User: How does this minibinder sit on its target, the phosphoribosylformylglycinamidine synthase subunit PurS from Heliorestis?

Target: MYKARIIITLKEIIPDQEGEALLQACHDLSLNKIKQVRTGHYIEMVIDSENKLDAEKQLKAWIESALYNQVIEQFKIQLEEIK

Starting design: DPGEVSIFVEAEFISEKPGGKIEERKLTLLYKDNISDVLPEGEKTIDPNNKDLVRFLAEVIKEAVEDVDNQ

The two are predicted to dock like this:
């Protein structure tokens, strides 16, 4: 079995209005060393799969079909085996 | 079935090490299990026009960055 950690964010070339508002607010609080703030969603789930490659394949298919707008969003997957 | 959905915030900042070295660092914040406490019911994103929420999150980011940078 695998524990999956999934991060979904906007692609870097798409303006992140939420992140820009947070960045400006950080600068208003005098935290000027912040260069970028990005926002998104983080999902944890457990997958019953035979191996890591199969788990990744199932997860990609599910994310692409149900969870994200592939025109403007990107995702990252981290898989950890549970023994 | 998704187990849990959280708000992901990633802040990239510049840290200056002794000797004048400049290093880019990243900080990640996850608001797990309290998404309804941070956002209005039914919302999954941060409304940039909600100034109280935006300021609250910026203060959280500031405190977290200060904690990491001072280590």
């Amino acid at each position: 079995m695998y524990k999956a950690r999934i991060i979904i964010t906007l692609k870097e070339i798409i303006p992140d209005q939420e992140g820009e508002a947070l960045l400006q607010a950080c600068h208003d609080l005098s935290l000027n060393k912040i260069k970028q703030v990005r926002t998104g969603h983080y999902i944890e789930m457990v997958i019953d799969s035979e191996n890591k490659l199969d788990a990744e394949k199932q997860l990609k298919a599910w994310i692409e079909s149900a969870l994200y707008n592939q025109v403007i969003e990107q995702f990252k997957i981290q898989l950890e085996e549970i023994k | 079935d998704p187990g849990e959905v959280s708000i992901f915030v990633e802040a990239e900042f510049i840290s200056e090490k002794p000797g004048g070295k400049i290093e880019e660092r990243k900080l990640t914040l996850l608001y797990k299990d309290n998404i309804s406490d941070v956002l209005p019911e039914g919302e999954k994103t941060i409304d940039p026009n909600n100034k109280d929420l935006v300021r609250f999150l910026a203060e959280v980011i500031k405190e977290a960055v200060e904690d990491v940078d001072n280590q």

Model: Every structure and effect on binding here is computed, not measured. The binder's first strand pairs backbone to backbone with the target, along Lys33 to Glu44. From that strand, Phe8 reaches target Ile7, Thr9, Gly40 and His41, while Val9 meets target Leu22. The binder's helix covers target Leu22, Ala25, Cys26, Leu29 and Leu31, and its Asp69 forms a salt bridge with target Lys33.

User: What does the binder swap p.Phe8Lys do?

Model: The candidate ranks lower. Phenylalanine lies against target Ile7, Thr9, Gly40 and His41, whereas with lysine the binder cannot be placed reliably. A flexible, charged chain is probably a poor substitute for the ring on this patch.

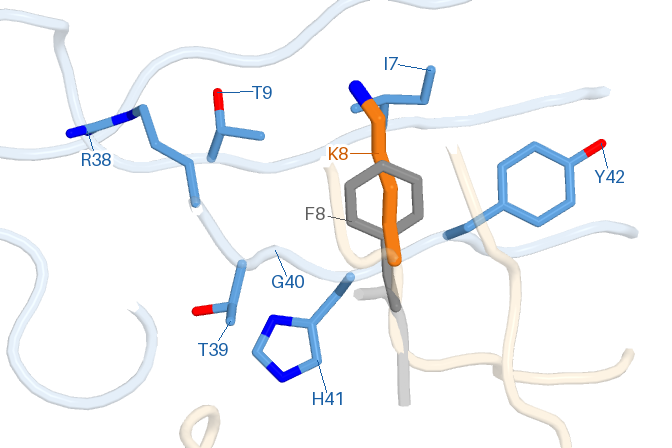
The swap p.Phe8Lys, old side chain gray and new orange, with target residues including Ile7, Thr9, Gly40 and His41 in blue. Dashes in these pictures mark polar contacts in a single prediction; only those that persist from model to model count as bonds in the text.

User: And p.Val65Phe?

Model: This is expected to be a weaker binder. Valine on the helix touches target Leu31, and phenylalanine leaves the binding mode uncertain. Both are hydrophobic, so size or shape is the likely problem.

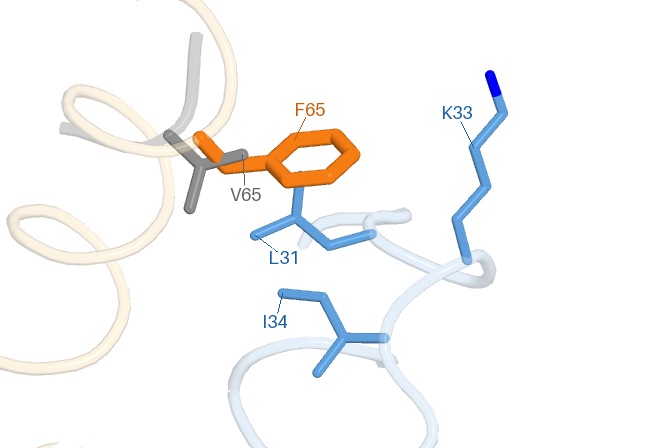
The swap p.Val65Phe beside target Leu31, Lys33 and Ile34.

User: What about p.Glu12Thr?

Model: It ranks higher and becomes the best design so far. Either residue makes backbone hydrogen bonds with target Lys35 and Gln36, while elsewhere binder Lys44 now leans on target His41. Threonine favors strands and may steady the pairing, though its own contacts don't explain the gain.

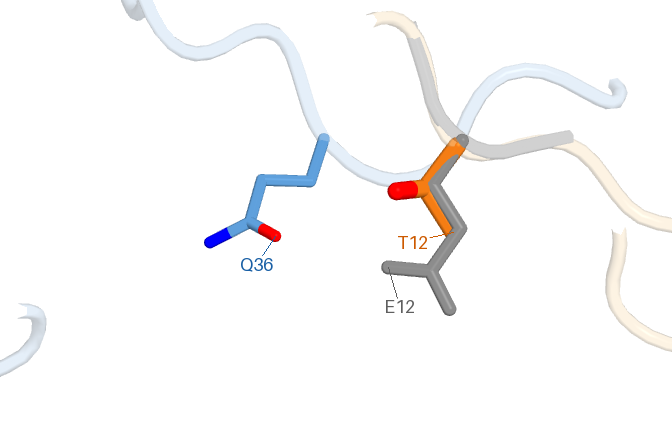
The swap p.Glu12Thr beside target Gln36.

User: How does p.Ser6Ile fare?

Model: It ranks about level, so serine stays. Isoleucine keeps both the backbone hydrogen bond and the packing with target Tyr42. Binder Pro2 loses target Trp62, and binder Glu4 its backbone bond to target Glu44, at no evident net cost.

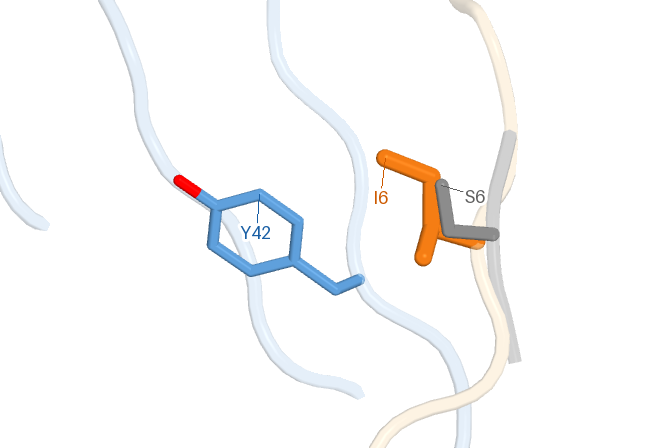
The swap p.Ser6Ile beside target Tyr42.

User: What happens with p.Val9Gln?

Model: It ranks far lower. In the best design so far, valine only grazes target Val37, Arg38 and Thr39, yet glutamine yields no dependable complex. Given valine's contact with target Leu22 at the start, a longer, polar side chain may be intruding on a hydrophobic space.

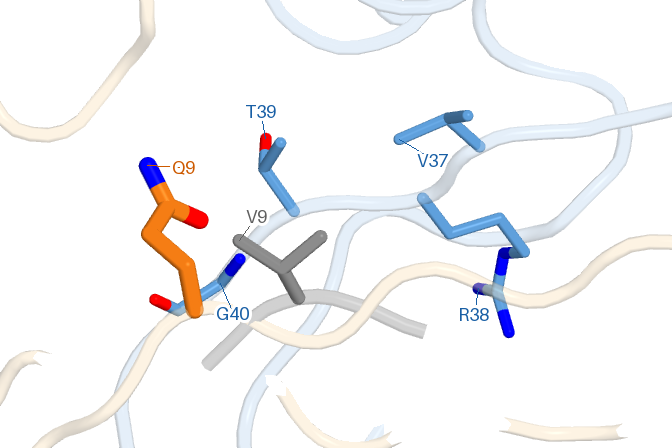
The swap p.Val9Gln laid onto the earlier pose, with target Val37, Arg38, Thr39 and Gly40.

User: And p.Ala58Trp, on the helix?

Model: A much weaker binder is expected. Alanine rests against target Ala25 and Cys26, and with tryptophan no convincing arrangement emerges. The two helices probably approach too closely to admit its rings.

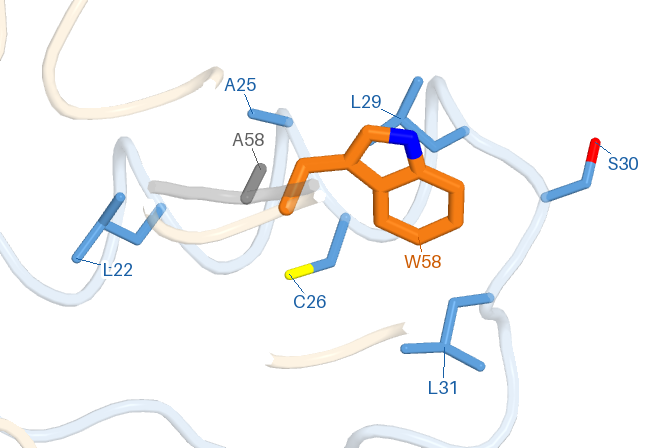
The swap p.Ala58Trp laid onto the earlier pose, near target Leu22, Ala25, Cys26 and Leu29.

User: What about p.Ala58Leu?

Model: This also ranks far lower. Alanine's fit against target Ala25 and Cys26 again gives way to an uncertain placement, suggesting that even a medium-sized hydrophobic side chain is too big.

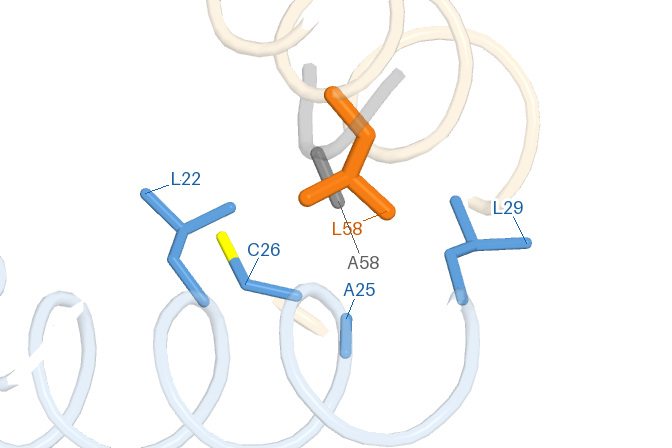
The swap p.Ala58Leu beside target Leu22, Ala25, Cys26 and Leu29.

User: What does p.Asp1Ser do?

Model: The candidate ranks higher, and Ser1 is carried forward with Thr12. Both aspartate and serine merely brush target Met45, and binder Lys44 loses its hydrogen bond and packing with target His41. Shedding a negative charge might help, but the contacts offer no clear reason.

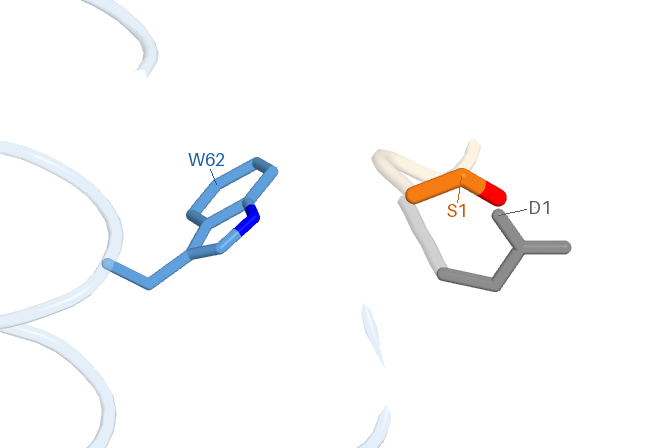
The swap p.Asp1Ser with target Trp62.

User: And p.Ile61Leu?

Model: The ranking hardly moves, and isoleucine stays. It touches target Leu22 and Cys26, whereas leucine reaches only Cys26. Binder Val9 picks up target Leu22, which may compensate.

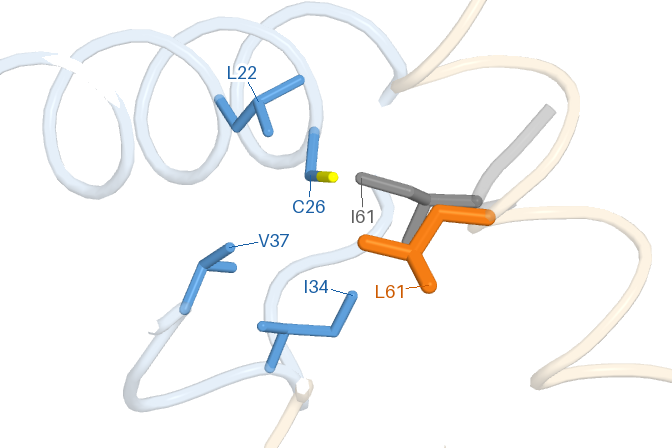
The swap p.Ile61Leu among target Leu22, Cys26, Ile34 and Val37.

User: How about p.Gly3Val?

Model: This is expected to be a stronger binder, and it becomes the best design so far. Glycine skims target Glu44 and Met45, while valine settles against target Trp62. Giving the loop a nonpolar side chain to meet that ring plausibly helps, even though binder Ile61 loses target Leu22.

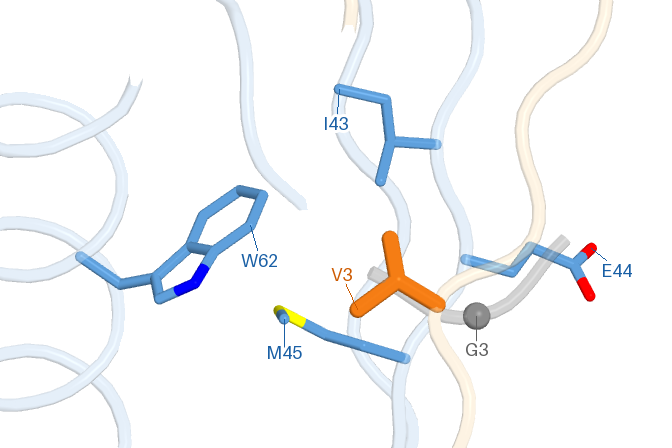
The swap p.Gly3Val with target Ile43, Glu44, Met45 and Trp62.

User: What comes of p.Val3Ala/p.Asn49Lys?

Model: The pair ranks about the same and is not kept. Alanine still meets target Trp62, position 49 has no lasting target contact with either residue, and binder Lys44 regains a backbone hydrogen bond to target His41. A methyl group may suffice at position 3, though neither swap is tested alone.

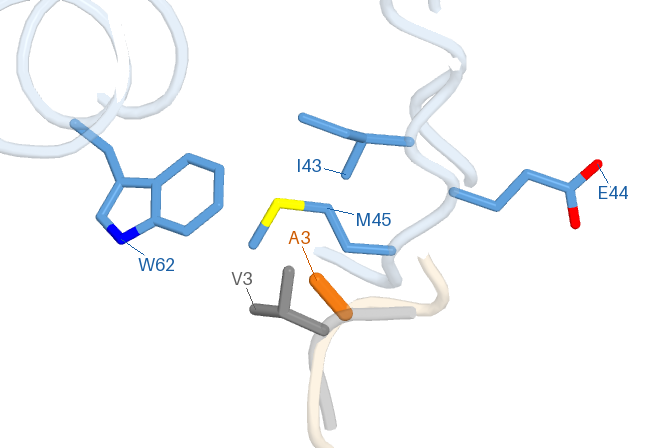
The swap p.Val3Ala with target Ile43, Glu44, Met45 and Trp62.

User: And p.Leu39Glu?

Model: Predicted binding is essentially unchanged, so leucine remains. Its faint contact with target Trp62 disappears with glutamate, while binder Lys44 gains the backbone bond to target His41. This loop position seems to contribute little in this design.

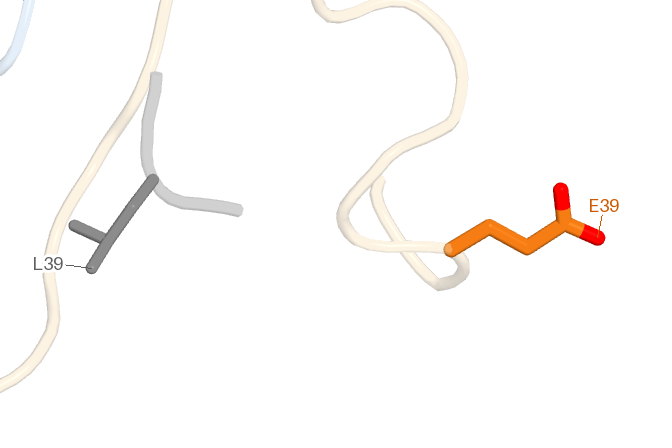
The swap p.Leu39Glu, with the old binder laid onto the new pose and no target residue near enough to draw.

User: What about p.Glu41Lys/p.Glu43Phe?

Model: This candidate ranks higher, and both swaps are kept. Glu41 touches target Leu67, whereas lysine finds no regular partner. Glu43 hydrogen bonds to target His41, whereas phenylalanine just grazes target Glu73. Meanwhile binder Thr45 gains contact with target Thr39. A less acidic loop may settle better near target Glu73, but neither swap can be credited separately.

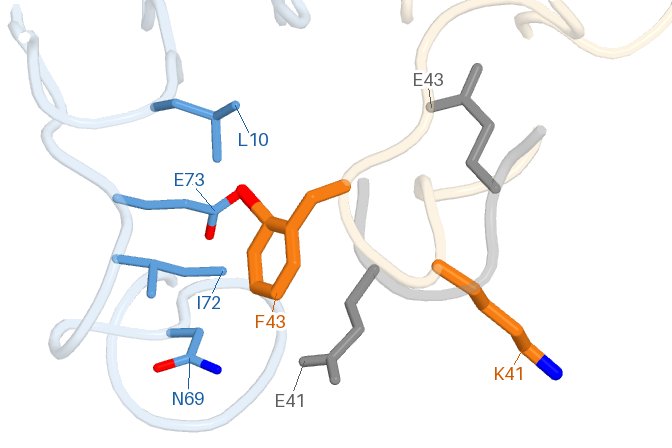
The swaps p.Glu41Lys/p.Glu43Phe, with the old binder laid onto the new pose, near target Leu10, Asn69, Ile72 and Glu73.

User: How does p.Arg55Lys do?

Model: It roughly ties with the best design so far, which keeps arginine. Lysine preserves the charge and gives up only a glancing contact with target Leu29, probably too slight to matter.

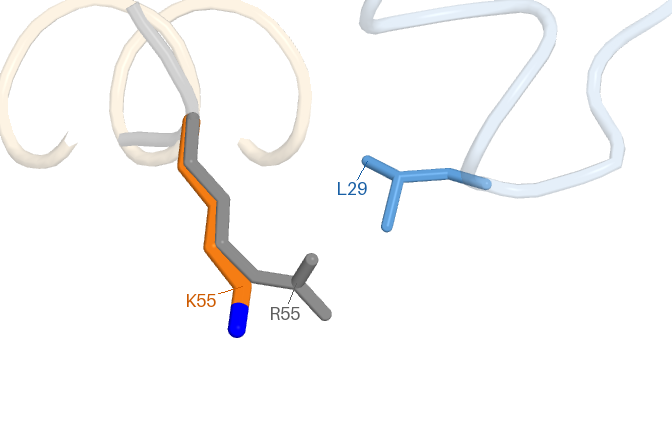
The swap p.Arg55Lys beside target Leu29.

User: And p.Ser6Ala?

Model: Similar binding is expected, so serine stays. Alanine retains the backbone bond and packing with target Tyr42; binder Val65 gains target Ile34, and binder Phe8 loses target His41. With serine, isoleucine and alanine ranking alike, the backbone seems to do the work here.

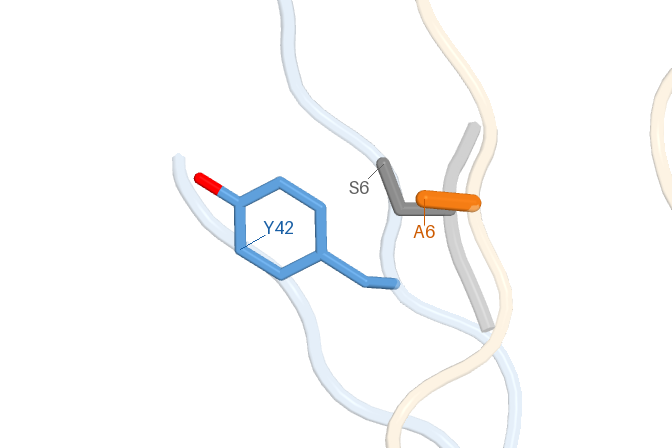
The swap p.Ser6Ala beside target Tyr42.

User: What does p.Val9Gln/p.Ala58Ser give?

Model: It ranks far lower. Beforehand, Val9 touches target Leu22 and Ala58 meets target Ala25 and Cys26; afterwards, the binder has no trustworthy position. Glutamine alone causes a large drop in an earlier candidate, so serine's own effect is unknown.

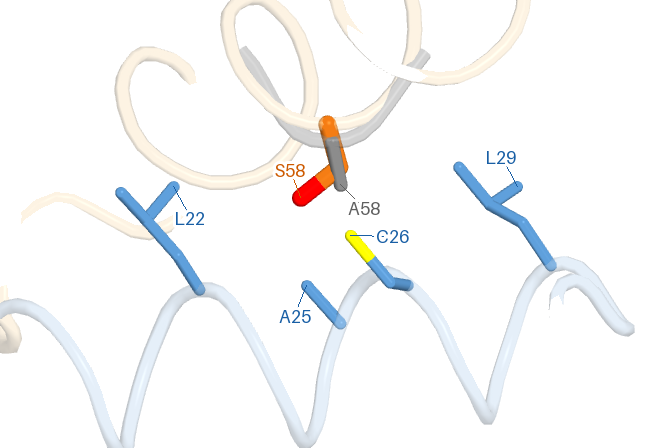
The swap p.Ala58Ser beside target Leu22, Ala25, Cys26 and Leu29.

User: And p.Leu57Ile?

Model: Its rank is about equal, and leucine is retained. Either isomer lies against target Leu22, which likely explains the tolerance. New contacts from binder Phe43 to target Thr9 and binder Val54 to target Leu22 bring no clear benefit.

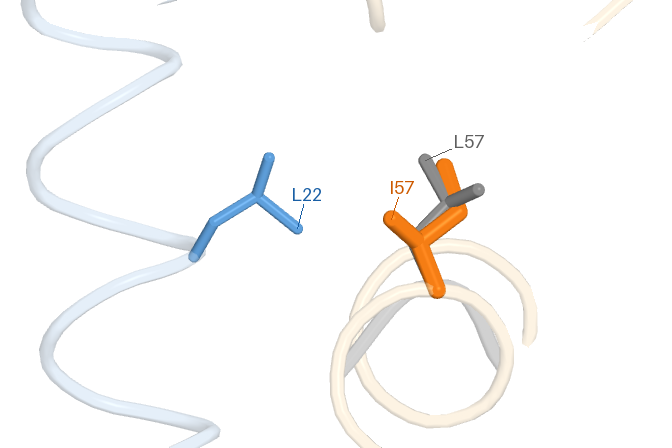
The swap p.Leu57Ile beside target Leu22.

User: Which design is best overall?

Model: The one carrying p.Asp1Ser/p.Gly3Val/p.Glu12Thr/p.Glu41Lys/p.Glu43Phe ranks far higher than the start, with a confidently predicted interface.

Final design: SPVEVSIFVEATFISEKPGGKIEERKLTLLYKDNISDVLPKGFKTIDPNNKDLVRFLAEVIKEAVEDVDNQ

In this model, binder Ser1 meets target Val46, and Val3 rests on target Met45. Target Trp62 and Leu67 are now met by binder Leu39, while binder Thr45 hydrogen bonds to target Thr39.

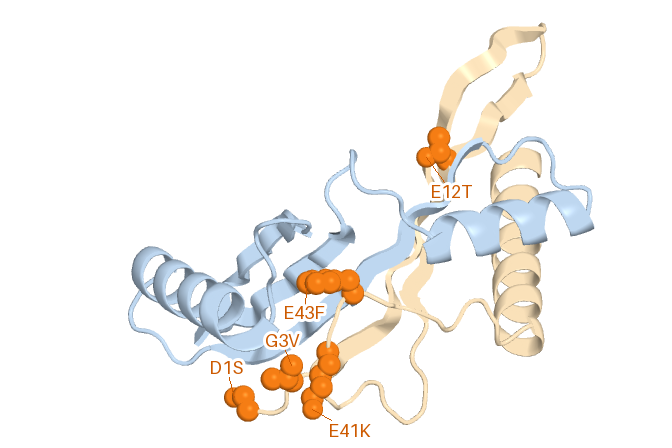
The final complex, target pale blue and binder pale orange, with side chains that differ from the start as orange spheres.

User: So what does this target want from a binder?

Model: The predictions favor a strand paired along target Lys33 to Glu44, with an aromatic ring at binder position 8, a compact nonpolar residue at 9 and threonine over glutamate at 12. Position 6 is permissive. On the binder's helix, they favor tiny Ala58 against target Ala25 and Cys26, modest Val65 against target Leu31, and either leucine or isoleucine at 57 and 61.

In the binder's loops, they prefer serine at 1, a small hydrophobic side chain at 3, and Lys41 with Phe43 in place of the glutamates, though the reasons are less certain. They disfavor burdening the central contacts with charge or polarity, as with lysine at 8 or glutamine at 9, or with extra bulk at 58 and 65.